A phenylalanine on a target loop is the landmark of this site, with several side chains of the starting binder gathered around it. The target is a RelE/StbE family mRNA interferase toxin of a type II toxin-antitoxin system, from candidate phyla bacteria, and the binder is a nanobody.

Target sequence: MIKVTYNKSFLKSLKKLPPAIQKKTAVLLETLQGNPFHPLLHTKKLSGPLAGFLSFRVTRDYRVVFRFLDPETIQLITAANRKDIYR

Starting nanobody: QVKLQESGGGLVQPGGSLRLSCASSVPLSSLYGMGWYRQAPGKQRELVAGIFINDYKLYADSVKGRFTISRDDAKNTVFLQMNSLTTEDTAVYYCNARQFRGSTSLQYWGQGTQVTVSS

Residues are numbered sequentially along each chain, not by an antibody scheme. The nanobody's CDR2 loop meets that phenylalanine, target Phe37, along with Phe68 and Pro71, while CDR3 reaches target Ile2, Gly34 to Pro36, and Glu72. Each step mutates the parent, meaning the best design so far. All structures and outcomes here are computed predictions, untested by experiment.

## Step 1: Ile53→Tyr

Ile53 in CDR2 rests against target Phe37. With tyrosine in its place, predicted binding is weaker, and the parent stays. Tyr53 still meets Phe37, but binder Phe52 loses target Phe68 and binder Phe100 loses target Gly34, suggesting that the larger ring disturbs packing elsewhere.

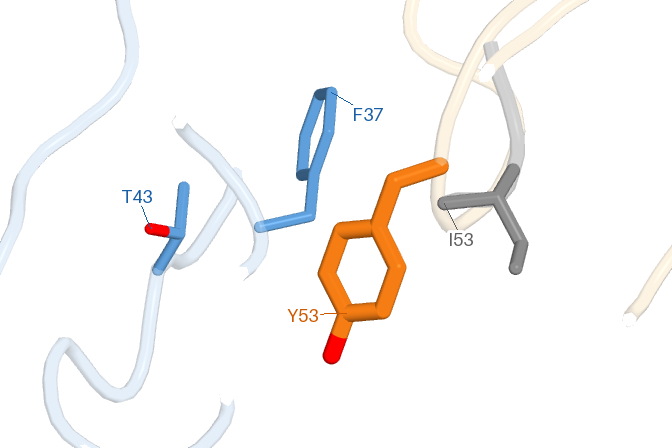
Ile53→Tyr near target Phe37 and Thr43, with the old side chain gray, the new one orange and target residues blue. The close-ups each come from a single predicted structure, whose polar contacts are dashed; the text goes by what most predictions agree on, which may be fewer bonds.

## Step 2: Asn54→Val

The neighboring Asn54 also touches target Phe37. Valine weakens predicted binding and is dropped. It keeps that contact, and binder Tyr56 even gains a hydrogen bond to the backbone of target Phe68, so the contacts do not explain the loss.

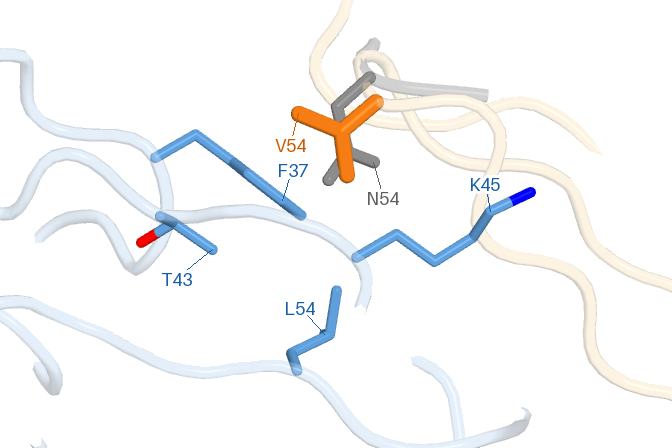
Asn54→Val beside target Phe37, Thr43, Lys45 and Leu54.

## Step 3: Asn54→Ser

Serine offers a smaller polar replacement for the asparagine against target Phe37. Predicted binding is weaker, so Asn54 remains. Ser54 reaches Phe37, but binder Tyr56 no longer packs against target Gly52, and binder Phe100 leaves target Asn35 and Pro36. Polarity alone apparently cannot substitute for asparagine's shape.

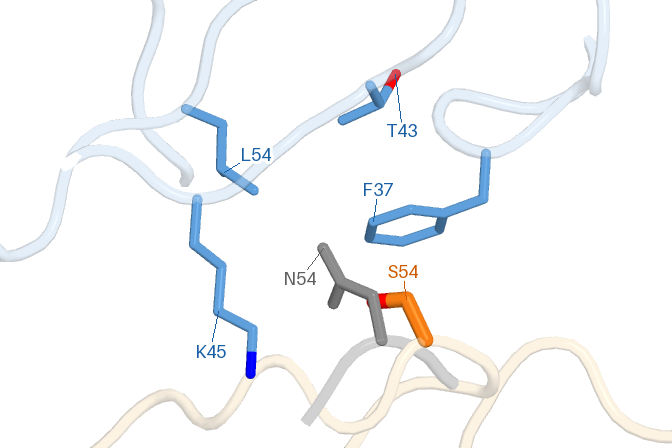
Asn54→Ser beside target Phe37, Thr43, Lys45 and Leu54.

## Step 4: Tyr56→Gln and Leu58→Phe

Binder Tyr56 lies against target Lys45, Gly52, Leu54 and Phe68 and hydrogen-bonds to the Gly52 backbone. Binder Leu58 covers target Phe68, Asp70 and Pro71. Mutating both gives weaker predicted binding, and neither change is kept.

Gln56 touches only target Phe68, bonding to its backbone, while Phe58 merely grazes target Leu69. Binder Phe52 and Asn54 both come away from target Phe37. Lost packing across CDR2 is a likely cause, though either mutation could be responsible.

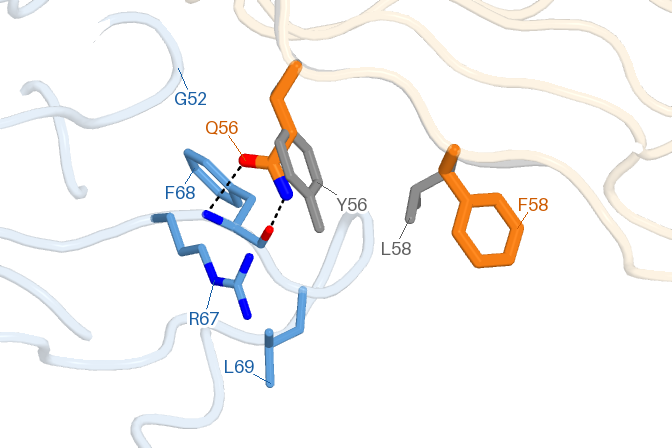
Tyr56→Gln and Leu58→Phe near target Gly52, Arg67, Phe68 and Leu69, with the old binder laid onto the new pose.

## Step 5: Gly102→Thr

Gly102 in CDR3 only brushes target Gly34. Threonine leaves predicted binding about the same, and the parent is retained. Thr102 finds no lasting contact, as might be expected at the edge of an interface. Binder Phe100 loses target Gly34 and Pro36 at no evident cost.

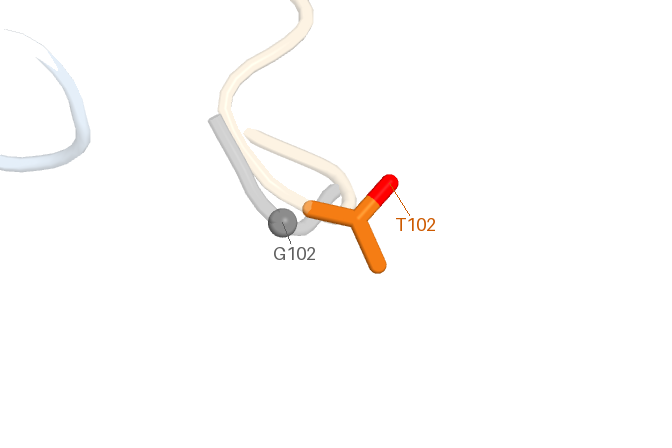
Gly102→Thr, with no target residue close enough to be drawn.

## Step 6: Asp55→Gly

Asp55 in CDR2 makes glancing contact with target Lys45. Predicted binding is stronger with glycine, and this variant becomes the parent. Gly55 itself hardly touches the lysine, but the backbone of binder Asn54 now hydrogen-bonds to it. Glycine's conformational freedom may let the loop settle into this arrangement.

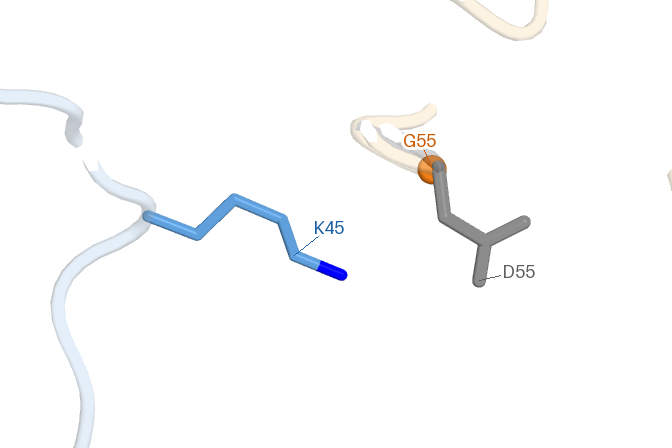
Asp55→Gly next to target Lys45.

## Step 7: Ser105→Ile

Ser105 in CDR3 forms a hydrogen bond with target Glu72. Isoleucine strengthens predicted binding and is carried forward with Gly55. It gives up the bond and packs against target Ile2 and Glu72. Covering nonpolar surface is probably worth more here than a hydrogen bond that water could also supply.

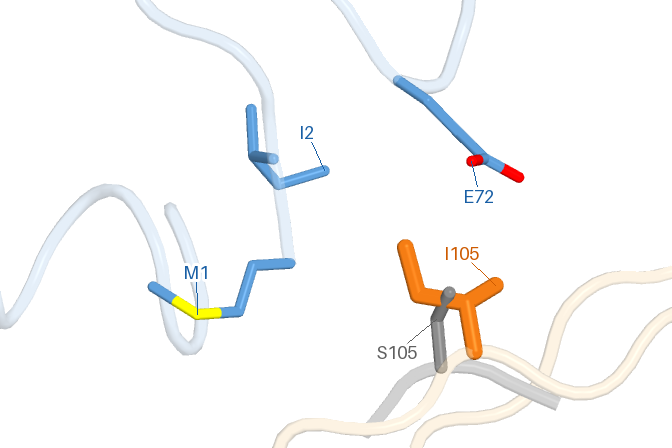
Ser105→Ile among target Met1, Ile2 and Glu72.

## Step 8: Phe52→Trp and Gly55→Tyr

Binder Phe52 sits against target Phe37, Phe68 and Pro71, while Gly55 skims target Lys45. The double mutant's predicted binding is far weaker, and it is discarded. Trp52 keeps the old contacts and adds target Asp70, and Tyr55 scarcely reaches Lys45, so the contacts offer little explanation. Crowding at position 52 and lost flexibility at 55 are both plausible.

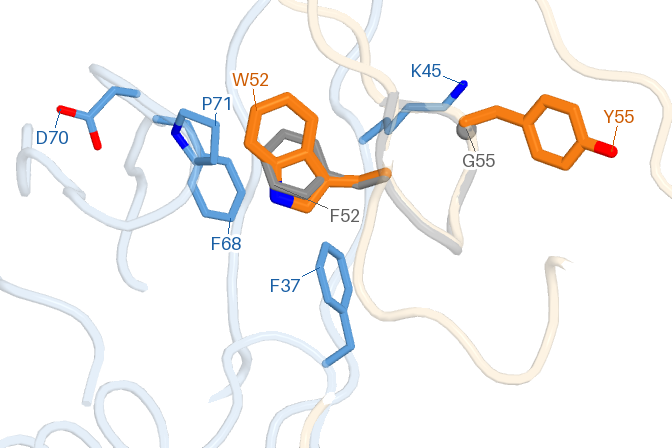
Phe52→Trp and Gly55→Tyr with target Phe37, Lys45, Phe68, Asp70 and Pro71.

## Step 9: Phe100→Ser

Phe100 in CDR3 spans target Ile2, Gly34, Asn35 and Pro36. Serine makes predicted binding weaker and is not kept. It touches Asn35 and hydrogen-bonds to the Gly34 backbone. Meanwhile, binder Tyr32 loses its bond to the backbone of target Pro71, and binder Ile105 trades target Glu72 for Met1. A larger nonpolar side chain may help hold these neighbors in place.

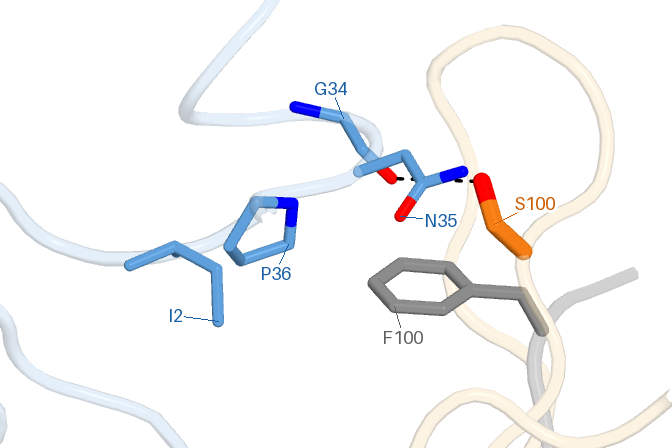
Phe100→Ser against target Ile2, Gly34, Asn35 and Pro36.

## Step 10: Asn54→Glu

In the current parent, Asn54 touches target Phe37 and bonds through its backbone to target Lys45. With glutamate, predicted binding is much weaker, so the parent stands. Glu54 still contacts Phe37, but the hydrogen bond disappears and binder Ile53 loses Phe37. A longer, charged side chain beside the aromatic ring probably unsettles the loop.

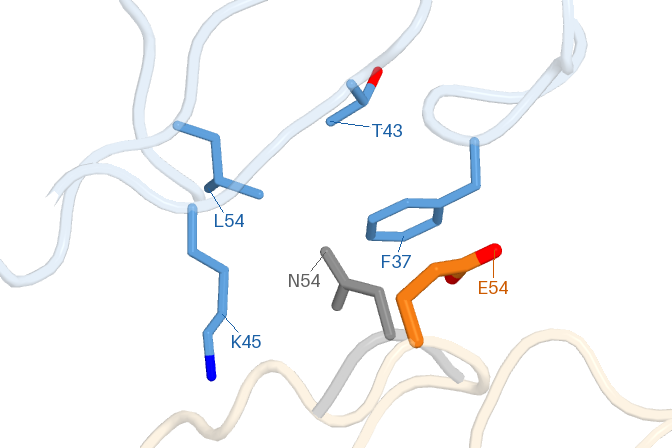
Asn54→Glu beside target Phe37, Thr43, Lys45 and Leu54.

## Step 11: Ile105→Glu

Binder Ile105 lies against target Ile2 and Glu72. Glutamate sharply weakens predicted binding and is rejected. The nanobody can no longer be placed reliably, so its new contacts are unknown. Repulsion from Glu72 and loss of nonpolar packing are reasonable suspects.

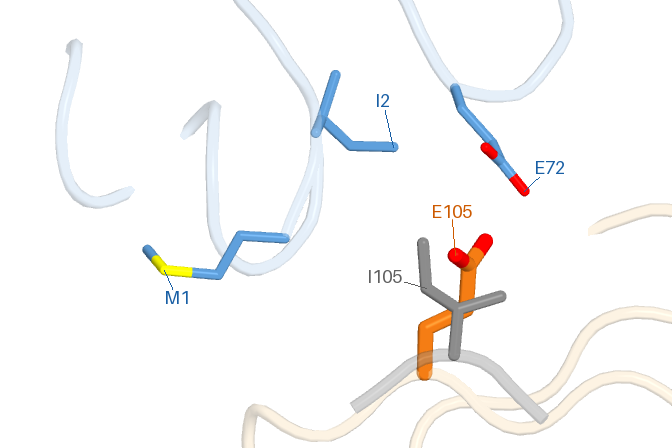
Ile105→Glu with target Met1, Ile2 and Glu72.

## Step 12: Arg98→Lys and Phe100→Asp

Binder Arg98 contacts target Pro71 and forms a salt bridge with Glu72, while binder Phe100 covers target Ile2 and Gly34 to Pro36. Together the mutations give far weaker predicted binding, and both are dropped. No dependable bound arrangement emerges. Lysine keeps the charge but may miss arginine's geometry, and aspartate puts a charge where a nonpolar ring sat. Their effects cannot be separated.

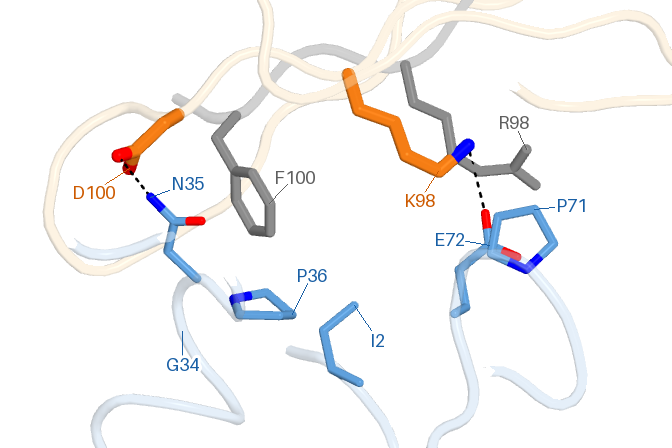
Arg98→Lys and Phe100→Asp with target Ile2, Gly34, Asn35, Pro36, Pro71 and Glu72.

## Step 13: Asn54→Trp

Tryptophan replaces the asparagine that contacts target Phe37 and Lys45. Predicted binding becomes far weaker, and Asn54 stays. The modelled complex is too uncertain to read contacts from. Although aromatic rings often pack well together, this position may lack room for one beside Phe37.

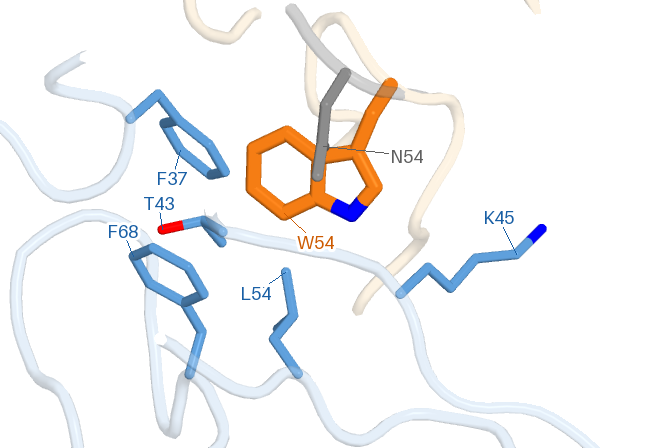
Asn54→Trp with target Phe37, Thr43, Lys45, Leu54 and Phe68.

## Step 14: Phe52→Met and Phe100→Leu

Binder Phe52 meets target Phe37, Phe68 and Pro71, and binder Phe100 meets target Ile2 and Gly34 to Pro36. Replacing both rings yields stronger predicted binding, and the pair enters the parent.

Met52 keeps the same partners, whereas Leu100 touches only target Asn35, so added contacts do not account for the gain. Flexible methionine may fit its patch more comfortably, or leucine may suit CDR3, but neither mutation is tested alone.

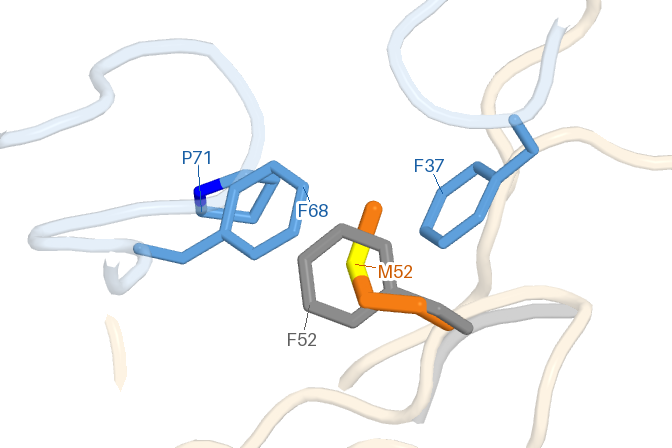
Phe52→Met against target Phe37, Phe68 and Pro71.

## Step 15: Asn54→Tyr and Arg98→Ile

Binder Asn54 engages target Phe37 and Lys45, and binder Arg98 engages target Pro71 and Glu72. Predicted binding is much weaker after these mutations, leaving the parent unchanged. There is no trustworthy placement to inspect. Isoleucine cannot form the salt bridge with Glu72, and tyrosine may crowd position 54; either or both could matter.

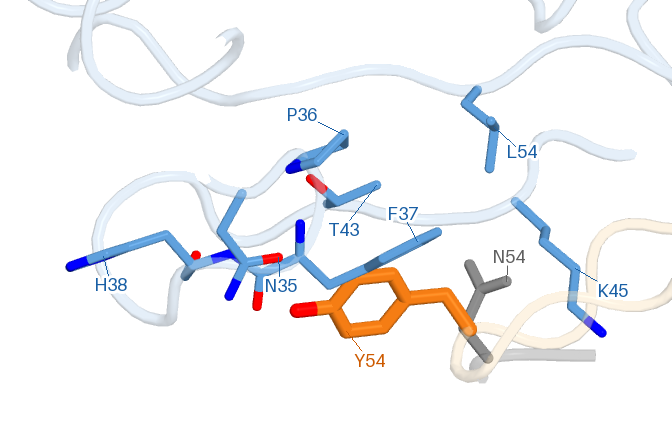
Asn54→Tyr near target Phe37, Thr43, Lys45 and Leu54, with the variant laid onto the earlier design's pose.

## Step 16: Leu100→Ser

Binder Leu100 touches target Asn35. Changing it to serine weakens predicted binding, so leucine is retained. Ser100 keeps Asn35 and bonds to the backbone of target Gly34, while binder Ile105 gains target Met1 and Gly34. However, binder Tyr32 loses target Ile2 and its bond to Pro71, and binder Asn54 now touches target Lys45 without the hydrogen bond. As in step 9, nonpolar bulk at position 100 seems to support interactions elsewhere.

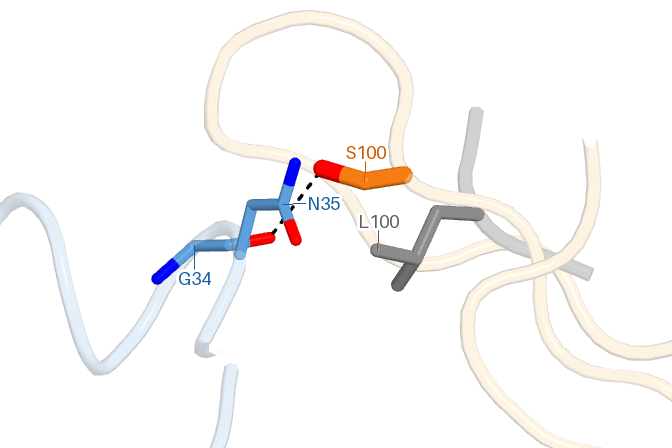
Leu100→Ser beside target Gly34 and Asn35.

## The resulting design and the target's preferences

The best design is the parent from step 14, carrying Phe52→Met, Asp55→Gly, Phe100→Leu and Ser105→Ile. Its predicted binding is far stronger than that of the starting nanobody, and its interface is modelled with confidence.

Final nanobody: QVKLQESGGGLVQPGGSLRLSCASSVPLSSLYGMGWYRQAPGKQRELVAGIMINGYKLYADSVKGRFTISRDDAKNTVFLQMNSLTTEDTAVYYCNARQLRGSTILQYWGQGTQVTVSS

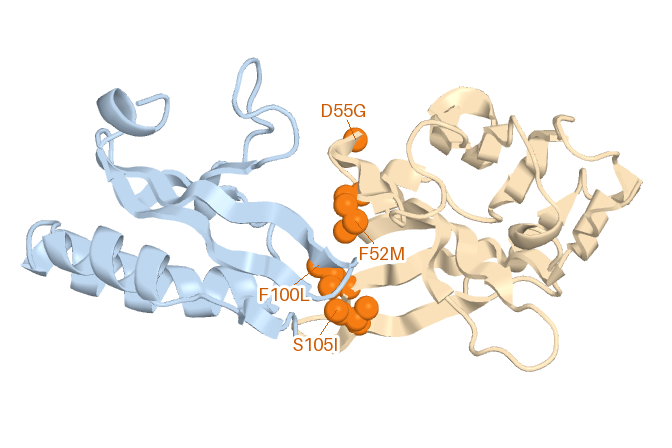
The whole final complex, with the target pale blue, the binder pale orange and side chains that differ from the start as orange spheres.

The predictions favor a binder that covers target Phe37, Phe68 and Pro71 with nonpolar and aromatic side chains, here Tyr32, Met52, Ile53, Tyr56 and Leu58, with both tyrosines also hydrogen-bonding to the target backbone. Within CDR2, they favor asparagine at 54 and glycine at 55, a pairing whose backbone reaches target Lys45. In CDR3, they favor medium-sized nonpolar residues at 100 and 105. Binder Arg98 supplies the salt bridge to target Glu72 and appears worth keeping, although it is never mutated alone.

The predictions argue against tyrosine at binder position 53, any of the tested replacements for Asn54, serine at 100, and an acidic residue at 105 beside target Glu72. They also disfavor enlarging 52 and 55 together, or replacing Tyr56 and Leu58 with glutamine and phenylalanine. On this surface, a side chain that preserves its neighbors' interactions generally seems preferable to one that adds a contact at their expense.